# Designing a minibinder against cytochrome c-551

The target was cytochrome c-551 from Halorhodospira halophila.

Target sequence: DGESIYINGTAPTCSSCHDRGVAGAPELNAPEDWADRPSSVDELVESTLAGKGAMPAYDGRADREDLVKAIEYMLSTL

Starting binder: SMSSRERERFEALMEALRDVLRDLFGDGPPPGVSREEVRRIVREFAKAMVKLGGRHRSERELEERFREAVRDLPPEHAREVLEIFREALEEVLQ

Computed backbone of the complex, before any changes:
């Protein structure tokens, strides 16, 4: 499920940076960190596939469906 | 001195760095990942390290912490990434 994918379903894991909001990552459970980012899951997935800042490009590292689930999980904490 | 919350965030940053580099360089051969992507990632971590720890740590101390984070990589990869970090740190501190 999305929480499992967030925690350890990708390499590197989403949780490595998003649990504590480090290296520019919007923090889990922190709505204000996400306010200036796209609200669309599809747009967030595209950024994740392409890479941004300290977040590596996940194209070729994770399936789109898995990223959708992980991102939906992260957004659900807001 | 550094507050406990600042210290916690700095340590979380270093753990994230270690995890990211291990996953990008963990397989031994030079990465298919572009050097531009590696430089982008290392530069962002260097910026974050200065922001969270630079008021209380010297450039030498930040380098020592980075070296600790890459300790588990194969030596040739660790050396390459450390060199990129040094370049990035100089740019950030300009």

All structures and effects on binding were computed, and none was tested experimentally.

## Trial 1: glutamine in place of Arg9, leucine in place of Asp23, glutamate in place of Leu24

These swaps in the binder's first helix left predicted affinity about level, so the starting design remained the incumbent. Gln9 kept a hydrogen bond to the target's Arg20 backbone but lost arginine's bond to Gly21 and salt bridge to Glu27. Leu23 still lay against target Ala11 and Pro12, while Glu24 gained a salt bridge to target Arg61, perhaps offsetting the losses.

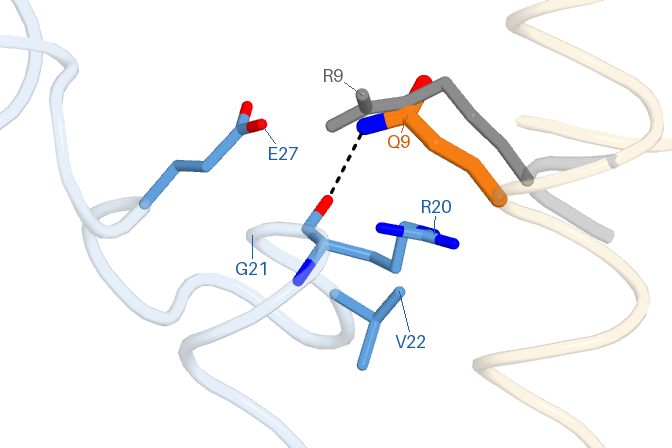
Glutamine (orange) in place of Arg9 (gray), with target Arg20, Gly21 and Glu27 (blue). Only one of the repeated predictions is pictured each time, with dashes for its possible hydrogen bonds; some don't hold up in repeat predictions, and the text doesn't count them.

## Trial 2: aspartate in place of Arg9, alanine in place of Leu13, glutamate in place of Asp19

The variant ranked alongside the incumbent and was dropped. Reversing the charge at position 9 moved its salt bridge from target Glu27 to Arg20, and the longer Glu19 hydrogen-bonded to target Thr13. Ala13, however, gave up nearly all of leucine's contact with target Val22 and Ala23, which may have canceled any gain.

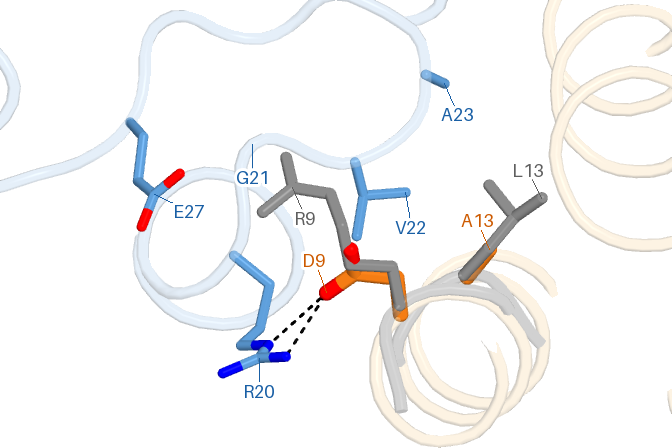
Aspartate in place of Arg9 and alanine in place of Leu13, with target Arg20, Val22, Ala23 and Glu27.

## Trial 3: glutamate in place of Asp19, alanine in place of Asp23, leucine in place of Val81

Predicted affinity rose, making this the new incumbent. Where Asp19 had only grazed target Ser16, Glu19 rested against it and hydrogen-bonded to Thr13, plausibly thanks to its extra methylene. Binder Ala23 stayed against target Ala11 and Pro12 and added a hydrogen bond from its backbone to target Arg61. Leu81, in helix 4, made no lasting target contact. No swap could be credited alone.

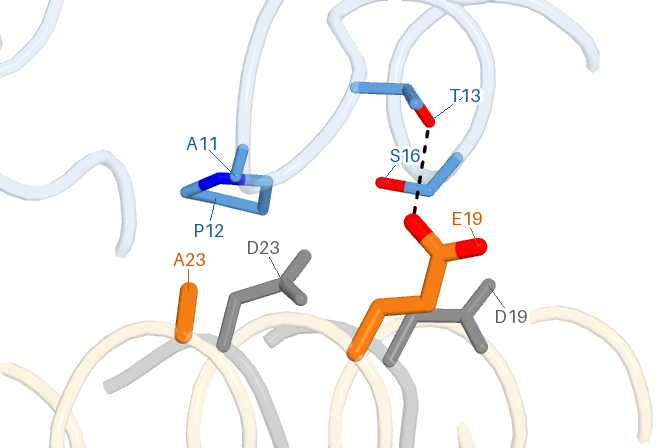
Alanine in place of Asp23 and glutamate in place of Asp19, with target Ala11, Pro12, Thr13 and Ser16.

## Trial 4: phenylalanine in place of Glu19, lysine in place of Arg40, lysine in place of Glu44

The calculation strongly disfavored this set. The binder could not be placed reliably, leaving only the old contacts as clues. In helix 2, Arg40 had hydrogen-bonded to the target backbone at Gly53 and Met55, and Glu44 had lain against target Gly53 and Ala54. Lysine may not reproduce arginine's spread of hydrogen bonds, and a phenylalanine side chain cannot replace Glu19's bond to target Thr13.

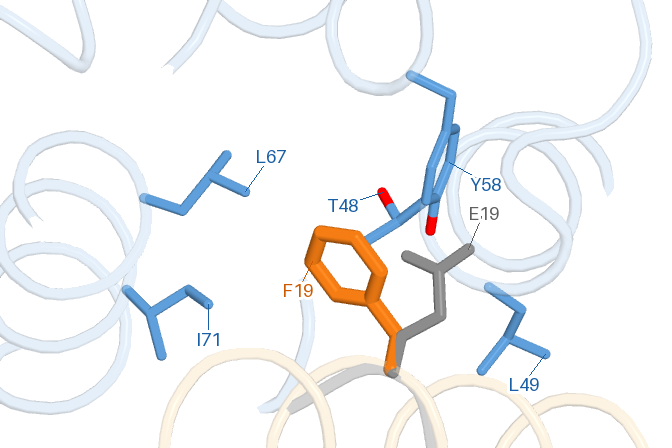
Phenylalanine in place of Glu19, with the old binder overlaid on the new pose and target Thr48, Leu49 and Tyr58 shown.

## Trial 5: valine in place of Leu13, alanine in place of Val38, glutamate in place of Arg60

The ranking hardly moved, and the incumbent stayed. The shorter Val13 held target Val22 but lost target Ala23, apparently a tolerable loss. Binder positions 38 and 60 had no consistent target contact before or after.

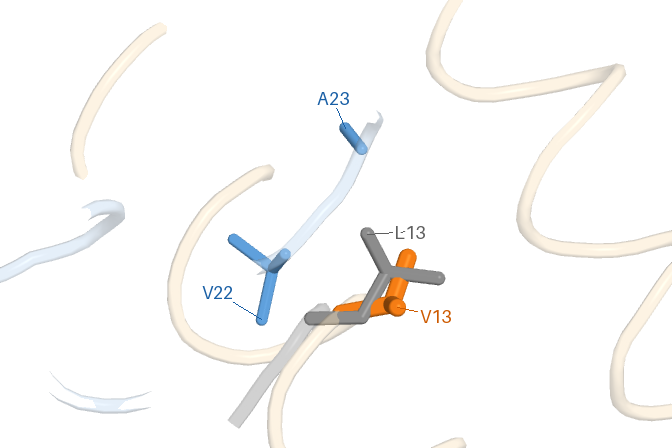
Valine in place of Leu13, with target Val22 and Ala23.

## Trial 6: arginine in place of Leu13, isoleucine in place of Glu37, tyrosine in place of Glu44

Predicted affinity fell steeply, and no trustworthy binding arrangement emerged. Leu13 had covered target Val22 and Ala23, a nonpolar patch probably ill suited to a long, charged arginine. Glu37 had hydrogen-bonded to the backbone of target Ala57, which isoleucine's side chain cannot do. Tyr44 may also have crowded target Gly53 and Ala54.

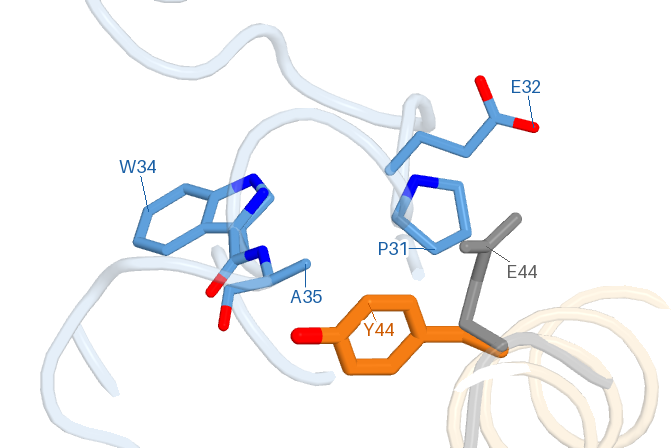
Tyrosine in place of Glu44, with the old binder overlaid on the new pose and target Pro31, Glu32 and Trp34 shown.

## Trial 7: serine in place of Ala23, glycine in place of Pro29, arginine in place of Glu90

Neither favored nor disfavored, these swaps were not kept. Ser23 still touched target Ala11 and Pro12 but lost the backbone hydrogen bond to target Arg61, suggesting that bond was dispensable. Gly29, in a binder loop, and Arg90, in helix 4, stayed out of the interface.

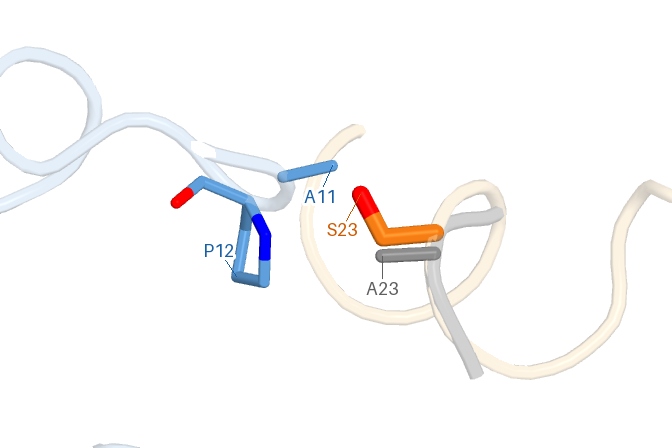
Serine in place of Ala23, with target Ala11 and Pro12.

## Trial 8: methionine in place of Val20, tryptophan in place of Ile41, leucine in place of Glu44

This variant ranked far worse, and its position on the target was uncertain. Val20 had fitted against target Pro12 and Pro56, and Ile41 against target Ala54 and Pro56, so larger side chains may have overfilled a snug interface. Yet Glu44 was also replaced, as in trials 4 and 6, making its loss another possible cause.

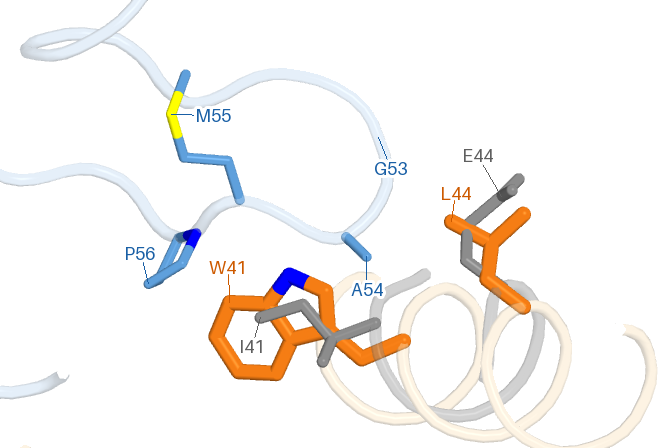
Tryptophan in place of Ile41 and leucine in place of Glu44, with target Gly53 through Pro56.

## Trial 9: valine in place of Leu13, threonine in place of Val20, lysine in place of Gly32

Predicted affinity held steady, leaving the incumbent in place. Val13 again lost target Ala23, and Thr20 kept target Pro56 but not Pro12. In the binder loop, the backbone of Lys32 hydrogen-bonded to target Arg61 while binder Ala23 lost that bond, possibly an even trade.

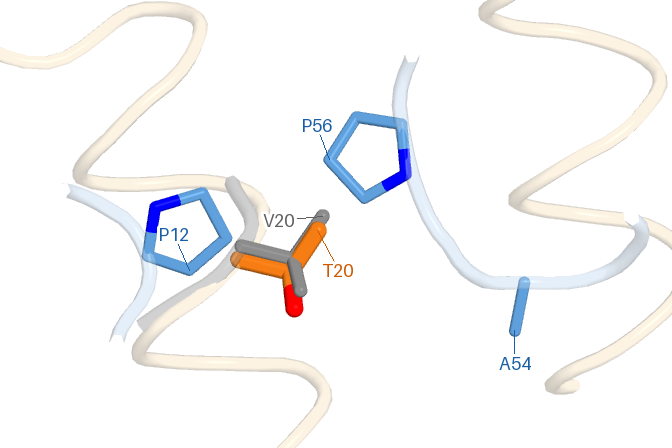
Threonine in place of Val20, with target Pro12, Ala54 and Pro56.

## Trial 10: tyrosine in place of Leu13, threonine in place of Leu24, phenylalanine in place of Glu37

These swaps were heavily disfavored by the calculation, which found no dependable complex. Leu24 had only brushed target Pro56 and Arg61, so the other two swaps were likelier causes. As in trial 6, position 13 grew larger and more polar, and position 37 lost the side chain that had bonded to target Ala57.

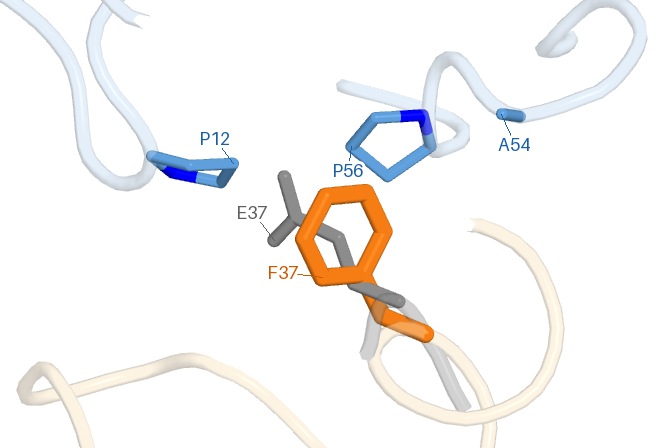
Phenylalanine in place of Glu37, with the old binder overlaid on the new pose and target Pro12, Ala54 and Pro56 shown.

## Trial 11: tyrosine in place of Glu8, histidine in place of Glu19, tryptophan in place of Ala23

The design ranked worse than the incumbent, for reasons the contacts did not reveal. Tyr8 settled against target Arg20, which Glu8 had scarcely reached, His19 preserved hydrogen bonding to target Thr13, and Trp23 still met target Ala11 and Pro12. Added contact did not guarantee higher predicted affinity.

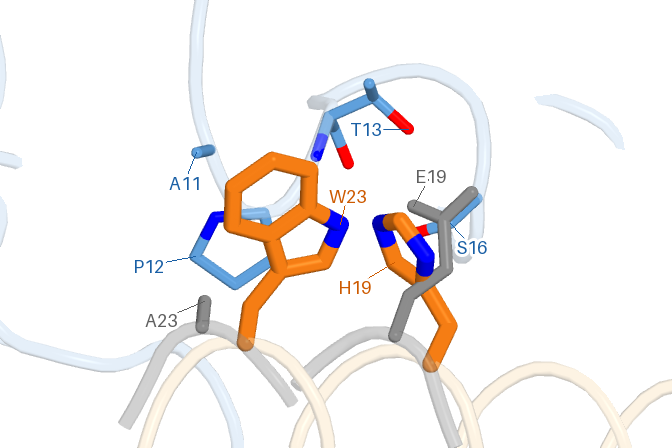
Histidine in place of Glu19 and tryptophan in place of Ala23, with target Ala11, Pro12, Thr13 and Ser16.

## Trial 12: aspartate in place of Arg9, lysine in place of Gly32, glutamate in place of Arg79

Predicted affinity rose slightly, and all three swaps entered the incumbent. Asp9 exchanged arginine's contacts for a salt bridge with target Arg20, although binder Arg5 now sat near that same positive charge, perhaps limiting the benefit. Lys32 again bonded to target Arg61 through its backbone, and Glu79 lay outside the interface. Asp9 and Lys32 had each appeared in a tied variant, so the source of the gain was unclear.

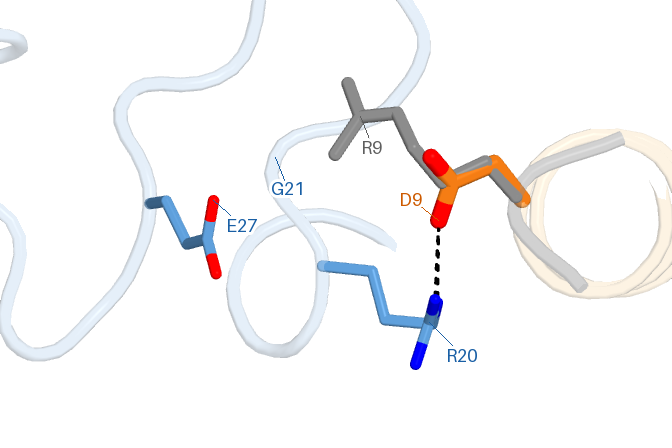
Aspartate in place of Arg9, with target Arg20, Gly21 and Glu27.

## Trial 13: alanine in place of Leu13, threonine in place of Val20, methionine in place of Arg57

The result was roughly a tie, and the incumbent stood. Ala13 lost target Ala23 and only skimmed Val22, while Thr20 again kept target Pro56 without Pro12. Met57, in a binder loop, found no stable partner. A new contact between binder Pro31 and target Arg61 may have compensated.

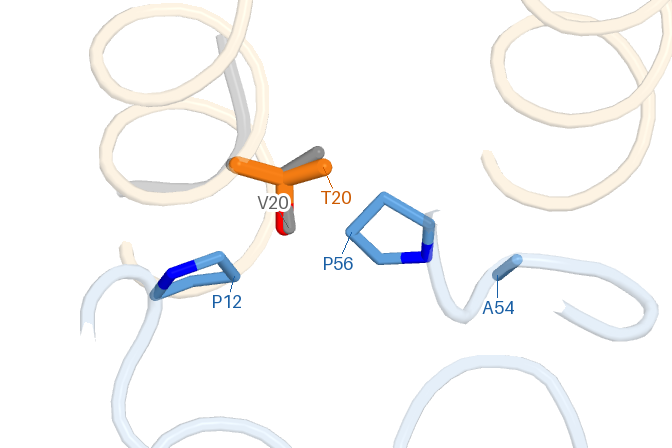
Threonine in place of Val20, with target Pro12, Ala54 and Pro56.

## Trial 14: threonine in place of Val20, alanine in place of Gly53, isoleucine in place of Val92

This set ranked better and was carried forward. Thr20, similar in shape to valine, retained both target Pro12 and Pro56, perhaps because Leu13 was intact, unlike in trials 9 and 13. Binder Ala53 and Ile92 made no persistent target contact, so the swapped residues' contacts left the gain unexplained. Alanine may have steadied helix 2 relative to glycine, but no variant isolated that effect.

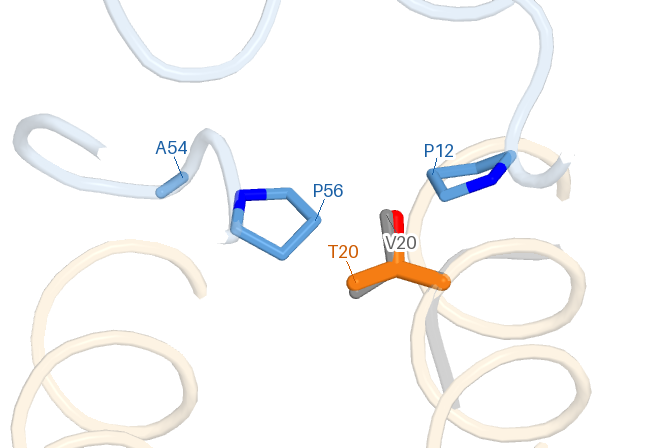
Threonine in place of Val20, with target Pro12, Ala54 and Pro56.

## The resulting design

The design from trial 14 was the best overall and ranked far better than the start, with moderate confidence in its predicted interface. It carried Asp9, Glu19, Thr20, Ala23, Lys32, Ala53, Glu79, Leu81 and Ile92.

Final binder: SMSSREREDFEALMEALRETLRALFGDGPPPKVSREEVRRIVREFAKAMVKLAGRHRSERELEERFREAVRDLPPEHAEELLEIFREALEEILQ

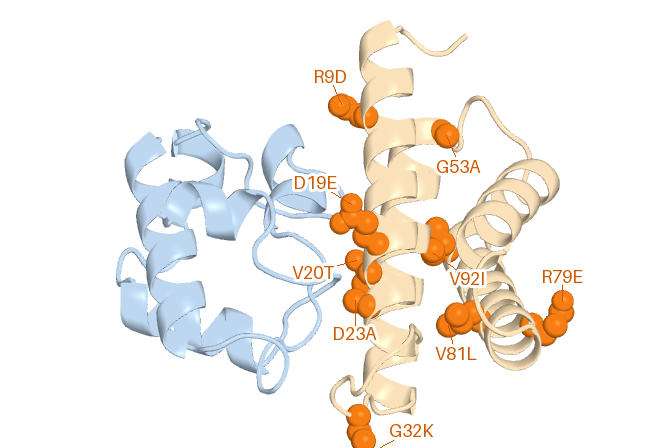
The final complex, with the target pale blue, the binder pale orange and side chains changed from the start as orange spheres.

## What this target wants from a binder

Along binder helix 1, the predictions favored designs with aspartate at 9 facing target Arg20 and glutamate at 19 reaching target Thr13. Modest side chains suited the nonpolar patches: leucine at 13 on target Val22 and Ala23 (smaller residues were tolerated), threonine or valine at 20 on target Pro12 and Pro56, and alanine or serine at 23 on target Ala11 and Pro12.

In helix 2, they favored keeping Glu37 and Arg40 to hydrogen-bond with the target backbone, and Ile41, Glu44 and the never-varied Phe45 around target Ala54.

They strongly disfavored combinations that enlarged position 13 while making 37 hydrophobic, or that replaced Glu44 along with other interface residues such as Arg40 or Ile41. Because swaps always came in threes, these preferences apply more firmly to combinations than to single residues.